Target: HTH arsR-type domain-containing protein

Target sequence: MSTATVTHTSALSRVGNALSDDTRTGILLALRNGPARPSELARQLDVSKQVMSNQLACLRGCGLVTSIPEGRNVWYSLADPRLGHVLGELLELVVTIDPTCCSPDGCTCS

Starting minibinder: SAYAALVKDFRKTIKRYFDFMNKIVRNGNGMKLKVYAHVFETFFRLVGNHKKGLEIFISHLEDFIKEVAGDPKLVKLVKKWKKKAEKALAAN

Computed backbone of the complex, before any changes:
């Protein structure tokens, strides 16, 4: 089986898939300001430590966050700080255009 | 333009991170030298050899030295990265 060439469309689609979950999106938005520990993120997003651990593992596996072990703590940071700016701009665009357009229950966009 | 958008994005992003670090220095949260070093290294790599980006990074490091004046190890770390950025700027 041949290895498919990564394209800009494919790369962008993978980011979109990561953002399709409210918890994963919340984690990325929380990390816009700087590194945080899983306990802080779990408290901020009001999710269990297990859910947070699972979602951070997913985001690290996708290459969107990186872990920084320091003593008994493990800190997480955006793999690329520019992602924080991009997410902010995207959020402003979505809210400005139509806040009900693509809800979790469905999207009518073709 | 692409250059204007890139500089604007970098200014906002780096400011957000330094505002966060200023709060951590003032209030504490357990973050220590390795994590600070990771942040500085990340921005150094992000800016590359972009002259304006290096100037912005150096300015933030200079301001941060003032905030951390009471922590000699952190001052030394920040000065190390400032020196690296200045060397990269001079090579432009």
């Amino acid at each position: 089986m041949s290895t498919a060439t990564v394209t800009h469309t494919s790369a962008l689609s993978r980011v979109g898939n990561a953002l399709s979950d409210d918890t994963r999106t919340g984690i990325l938005l929380a990390l816009r300001n700087g590194p945080a520990r899983p306990s802080e993120l779990a408290r901020q997003l009001d999710v269990s430590k297990q859910v947070m651990s699972n979602q951070l593992a997913c985001l690290r596996g996708c290459g969107l966050v990186t872990s920084i072990p320091e003593g008994r703590n493990v800190w997480y940071s955006l793999a690329d700080p520019r992602l924080g700016h991009v997410l902010g701009e995207l959020l402003e665009l979505v809210v400005t255009i139509d806040p009900t357009c693509c809800s979790p229950d469905g999207c009518t966009c073709s | 333009s692409a250059y204007a958008a890139l500089v604007k994005d970098f200014r906002k992003t780096i400011k957000r991170y330094f505002d966060f670090m200023n709060k951590i220095v003032r209030n504490g949260n357990g973050m220590k030298l390795k994590v600070y070093a990771h942040v500085f290294e990340t921005f150094f790599r992000l800016v590359g050899n972009h002259k304006k980006g290096l100037e912005i990074f150096i300015s933030h490091l200079e301001d941060f030295i003032k905030e951390v004046a009471g922590d000699p190890k952190l001052v030394k770390l920040v000065k190390k990265w400032k020196k690296k950025a200045e060397k990269a700027l001079a090579a432009n």

All structures and binding effects here come from computation, not from measurement.

## Variant 1

Trying F20->N with K32->P, predicted binding rises sharply over the starting design. In binder helix 1, F20 lies against target N33, G34 and P35, whereas N20 hydrogen-bonds to the N33 backbone. In the binder's loop, P32 gives up a backbone hydrogen bond to target E70 but rests against both E70 and W75.

Binder V35 also reaches target I68, while binder N29 loses target R37 and W75, and binder K34 loses its backbone bond to E70. A satisfied backbone group and a stiffer loop may outweigh these losses. This variant becomes the current lead.

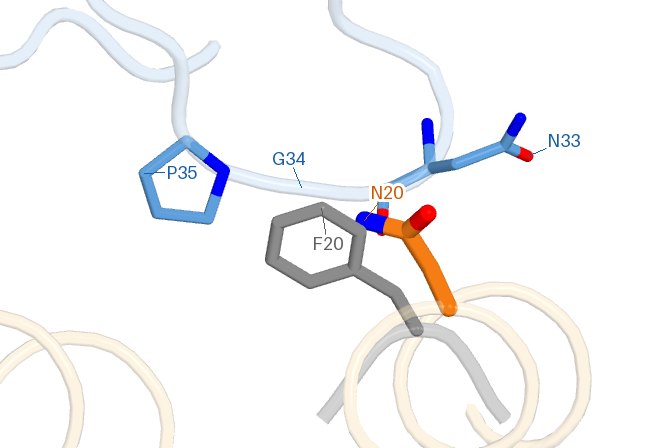
F20->N beside target N33, G34 and P35, with the old side chain gray, the new one orange and target residues blue. The close-ups each come from a single predicted structure, whose polar contacts are dashed; the text counts only contacts that most of the models share.

## Variant 2

P32->V with F43->W is probably a much worse binder, by prediction. In the current lead, P32 touches target E70 and W75, and F43 in helix 2 meets target P81. The variant cannot be placed reliably, so its contacts are unknown. A looser loop or an oversized ring could be responsible. Neither mutation is kept.

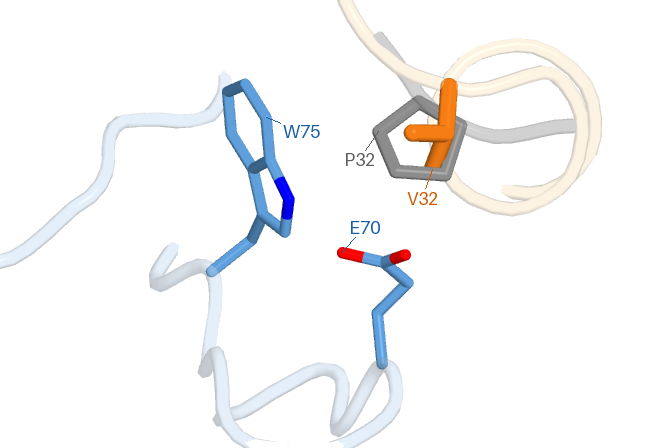
P32->V with target E70 and W75.

## Variant 3

The N20->F, K34->R variant is predicted to bind worse. Binder F20 regains target G34 and P35 but forfeits the hydrogen bond to the N33 backbone. In helix 2, R34 preserves lysine's bond to the target P69 backbone but not its packing against I68 and E70. Either loss could matter, and the current lead stands.

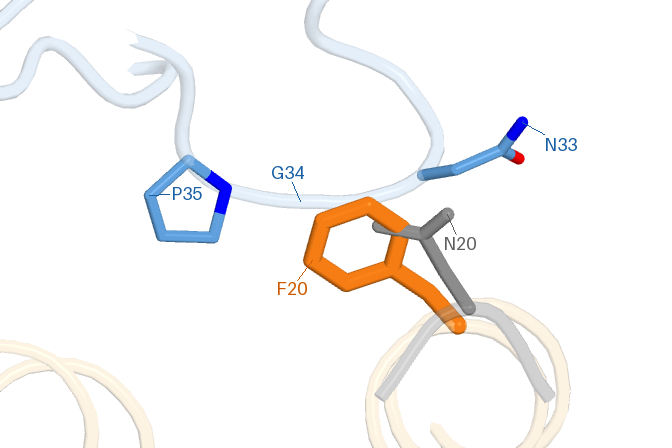
N20->F beside target N33, G34 and P35.

## Variant 4

Pairing K12->E with R16->Q in helix 1 seems to hurt modelled binding. Binder K12 has no steady partner, while E12 hydrogen-bonds to target H85 but sits near the negative E89. Q16 removes a positive charge beside target R32, yet only grazes R32 and N33. Binder H38 gains a hydrogen bond to target S77. These mixed changes do not clearly explain the decline, and the pair is dropped.

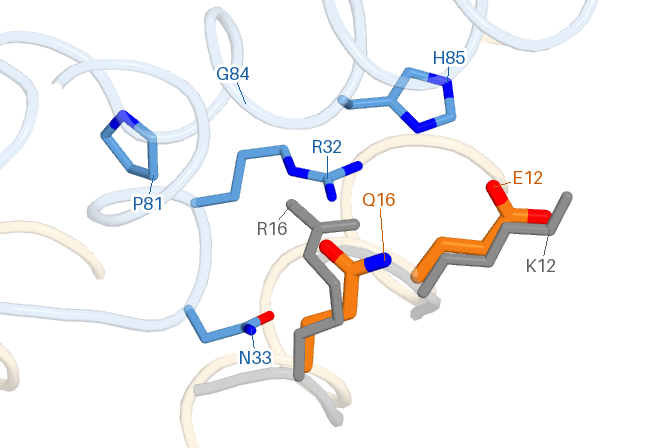
R16->Q and K12->E with target R32, N33 and H85.

## Variant 5

With N20->K and V39->L, the binder is expected to hold the target far less tightly. K20 forms a salt bridge with target E40 in place of the bond to the N33 backbone. In helix 2, L39 touches target P35 just as valine does. The lost bond may be worth more than an exposed charge pair, or leucine may fit poorly. Neither is carried forward.

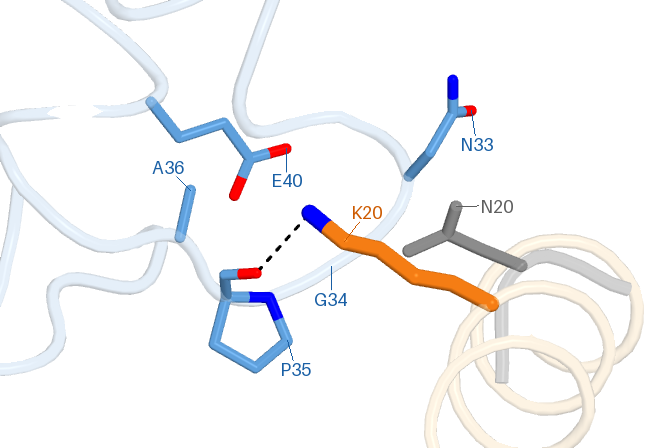
N20->K near target N33, P35 and E40.

## Variant 6

Against the current lead, the R16->E, P32->I, L46->E variant ranks far lower for predicted binding. In the lead, R16 is near target R32, P32 meets target E70 and W75, and L46 in helix 2 touches target R82. Glutamates facing arginines look reasonable, but no dependable complex emerges and the variant is set aside. As in variant 2, the loop proline is lost, which makes it a suspect without isolating it.

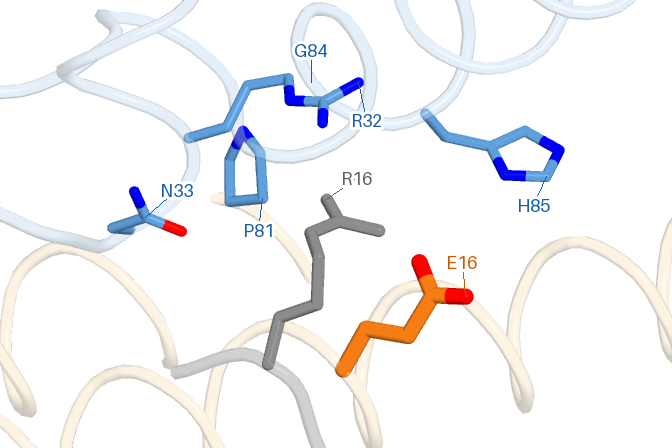
R16->E with target R32, N33 and H85.

## Variant 7

On trying T13->W with L46->Q, computed binding drops steeply. In helix 1, W13 contacts target P81 as threonine does. Q46 leaves target R82 to hydrogen-bond with D80 and touch P81. Binder R16 gains contact with target R32, but binder F43 loses P81. The new side chains may disturb the nonpolar packing around that proline. The current lead is unchanged.

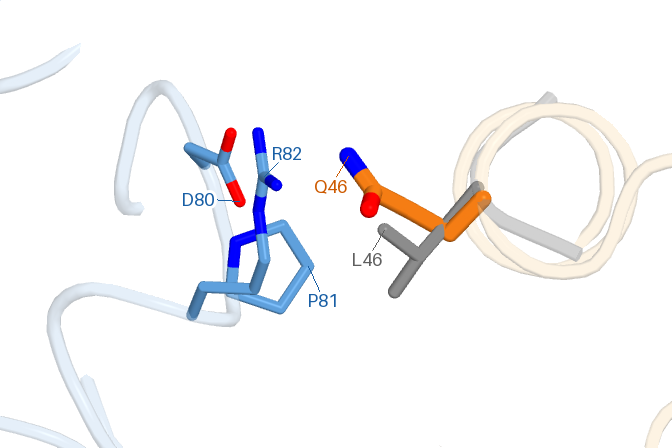
L46->Q beside target D80, P81 and R82.

## Variant 8

The prediction for D9->S with V35->A is a much weaker binder. In helix 1, S9 still touches target H85 but lacks aspartate's hydrogen bond. In helix 2, V35 spans target P35, I68 and W75, whereas alanine reaches only I68. An underfilled hydrophobic patch is a plausible cause, though the lost bond may contribute. Both mutations are discarded.

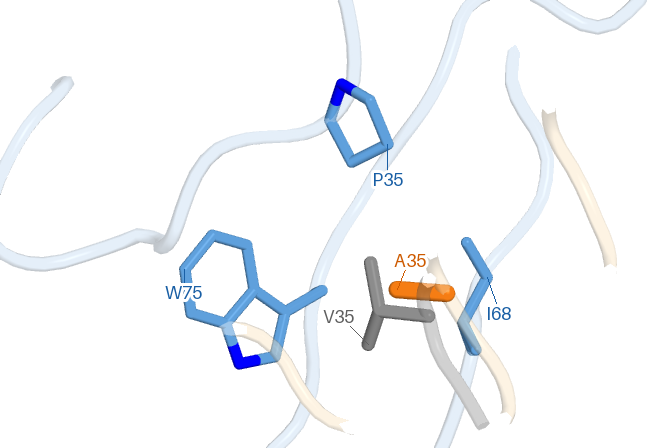
V35->A among target P35, I68 and W75.

## Variant 9

The D9->M, T42->Q, F57->Y variant binds better in the model. M9 trades the hydrogen bond to target H85 for packing along R82 as well as H85. In helix 2, Q42 keeps threonine's contact with target P81, and its longer reach adds hydrogen bonds to S77 and the backbone of L78 and A79.

Binder H38 also bonds to target S77, and binder R16 meets target R32. Position 57, in helix 3, has no steady target contact either way. The glutamine network is an appealing explanation, but is not tested alone. All three mutations enter the current lead.

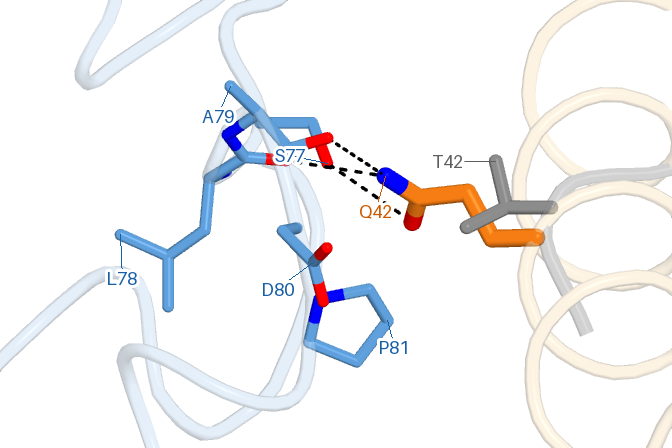
T42->Q with target S77, L78, A79 and P81.

## Variant 10

L6->A with N22->T seems to weaken predicted binding. Neither helix 1 position steadily touches the target before or after, although binder R16 stops packing against target R32. The contacts offer little explanation, and an indirect effect on the helix is possible. The pair is not retained.

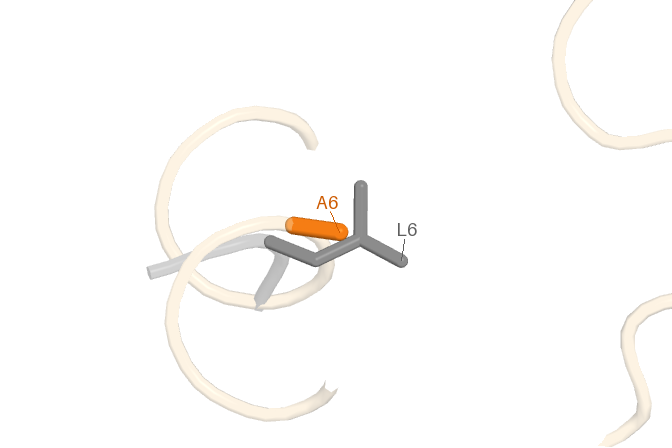
L6->A, with no target residue close enough to be drawn.

## Variant 11

With Y17->I and M31->P, the modelled binder appears to bind far less tightly. In helix 1, Y17 spans target R32, N33, G34 and P81, while I17 keeps only N33 and G34. In the loop, P31 retains target W75 but loses methionine's contact with P35.

Binder R16 also loses its bond to the target R32 backbone and its contact with N33, and binder V35 leaves target I68. Both shorter side chains probably cover less surface. The current lead stays.

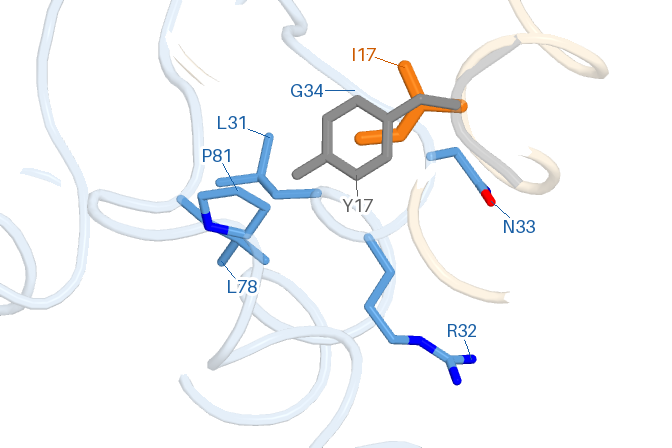
Y17->I near target R32, N33, G34 and P81.

## Variant 12

Compared with the current lead, the M31->I, H38->I variant ranks much lower for computed binding. I31 holds target W75 but misses P35, echoing variant 11. In helix 2, I38 still touches target I68 but cannot make histidine's hydrogen bond to S77, and binder Q42 loses its S77 bond too. Both methionine's reach and histidine's polarity may matter, and both residues stay.

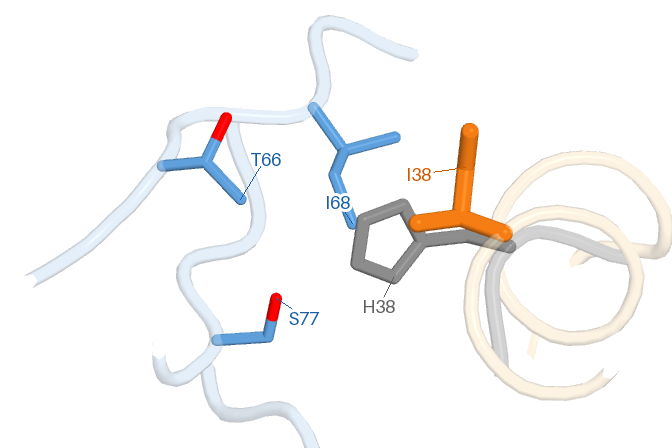
H38->I beside target T66, I68 and S77.

## Variant 13

Trying R16->Q with Y17->R, binding falls sharply, per the model. Q16 loses arginine's bond to the target R32 backbone and only brushes R32 and N33. R17 keeps just target G34 from tyrosine's broad footprint, and binder V35 slips off target I68. Relieving repulsion at position 16 apparently cannot offset the thinner interface. Neither mutation is adopted.

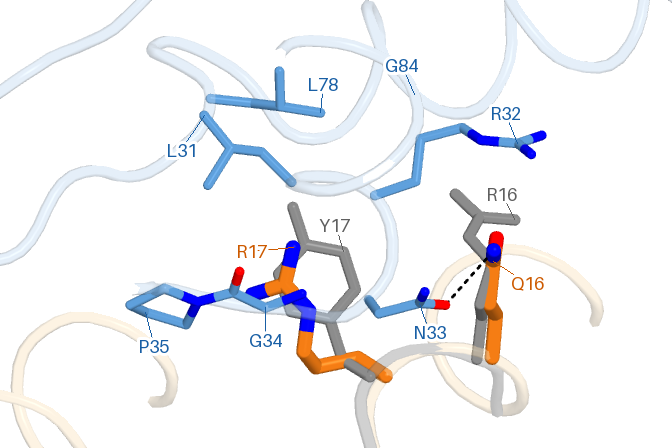
Y17->R and R16->Q with target R32, N33 and G34.

## Variant 14

K12->E with I24->R is probably a better binder, by prediction. I24, in helix 1, has no steady target contact. R24 forms a salt bridge with target E40, hydrogen-bonds to the P35 backbone and lies against W75, despite the nearby positive R37. Binder N29 gains hydrogen bonds to target R37 and E40.

Meanwhile, E12 gives up the salt bridges that K12 makes in the current lead with target E89 and E92, and faces E89 with a like charge. Binder Y17 loses target R32 and P81. The contacts suggest that R24 drives the gain, though no variant isolates it. Both mutations join the current lead.

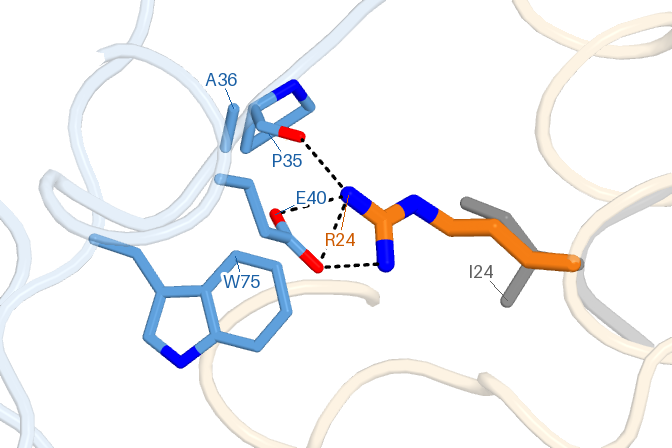
I24->R among target P35, A36, E40 and W75.

## Variant 15

The N20->S, K34->I variant is predicted to bind about as well. S20 preserves both the contact with target N33 and the bond to its backbone, so another small polar residue seems to serve. I34 keeps target E70 but loses I68 and the P69 backbone bond, at no evident net cost. The current lead retains N20 and K34.

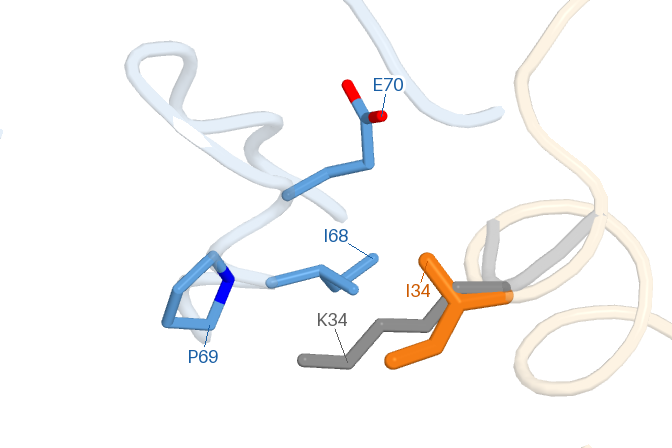
K34->I beside target I68, P69 and E70.

## Variant 16

Combining K34->W with H38->S seems to hurt computed binding. W34 merely skims target I68 and E70 and lacks the P69 backbone bond. S38 touches target I68 but makes no bond to S77, and binder Q42 again loses its own. Binder Y17 regains target P81. Since variant 15 tolerates replacing K34, the S77 bonds look the likelier cause, though tryptophan's bulk may count. The pair is dropped.

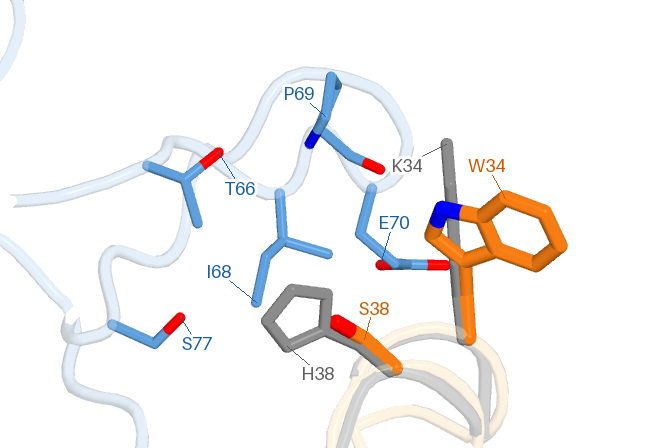
K34->W and H38->S with target I68, P69, E70 and S77.

## Variant 17

With Y17->I and N27->E, the binder appears in the model to bind about as tightly. I17 matches tyrosine's remaining contacts, target N33 and G34, and position 27 in helix 1 has no steady partner in either form. Binder L46 gains target P81, while binder R16 and Q42 lose their bonds to target R32 and S77, respectively.

The contrast with variant 11 may implicate M31->P there, or reflect tyrosine's smaller role in the current lead. Neither mutation is kept.

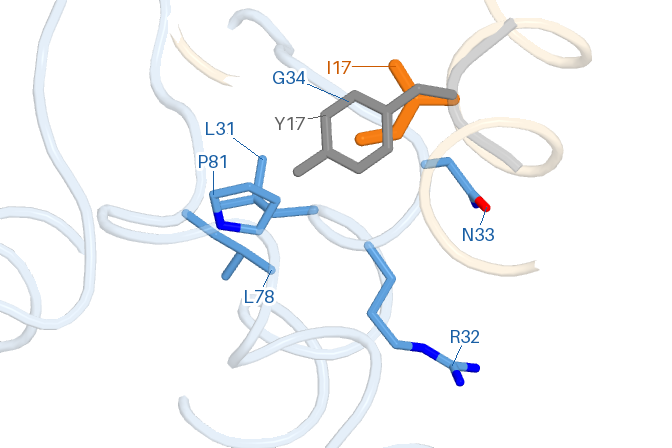
Y17->I with target R32, N33, G34 and P81.

## Best design

Variant 14 is the best overall, with predicted binding far above the start. It carries D9->M, K12->E, F20->N, I24->R, K32->P, T42->Q and F57->Y, and its interface is modelled with confidence.

Final sequence: SAYAALVKMFRETIKRYFDNMNKRVRNGNGMPLKVYAHVFEQFFRLVGNHKKGLEIYISHLEDFIKEVAGDPKLVKLVKKWKKKAEKALAAN

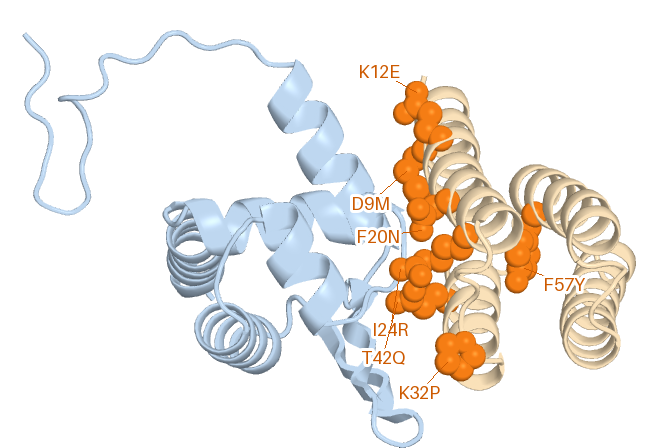
The whole final complex, with the target pale blue, the binder pale orange and side chains that differ from the start as orange spheres.

## What this target wants

The predictions favor nonpolar cover over target P35, I68 and W75, supplied by a long methionine at binder position 31, proline at 32 and valines at 35 and 39. Binder T13, F43 and L46 cover target P81 and R82, with binder M9 extending the packing to H85. Because mutations come in groups, each single-position preference is an inference.

Around these patches, the favored polar side chains often reach the target's backbone. Binder position 20 suits asparagine or serine for target N33, and position 24 suits arginine for target P35 and E40. Binder H38 and Q42 together engage target S77 and the adjoining backbone. Positions 17 and 34 accept isoleucine in the final background, each alongside another mutation.

The predictions argue against replacing binder P32, shortening M31 or V35, breaking the bonds to target S77, or placing phenylalanine or lysine at position 20. Variants with more bulk at 13, 39 or 43, or a polar residue at 46, also fare poorly. Charge matching alone is a weak guide: every variant that replaces binder R16 ranks lower despite its closeness to target R32, and the favored design tolerates like-charge neighbours alongside good packing and hydrogen bonds.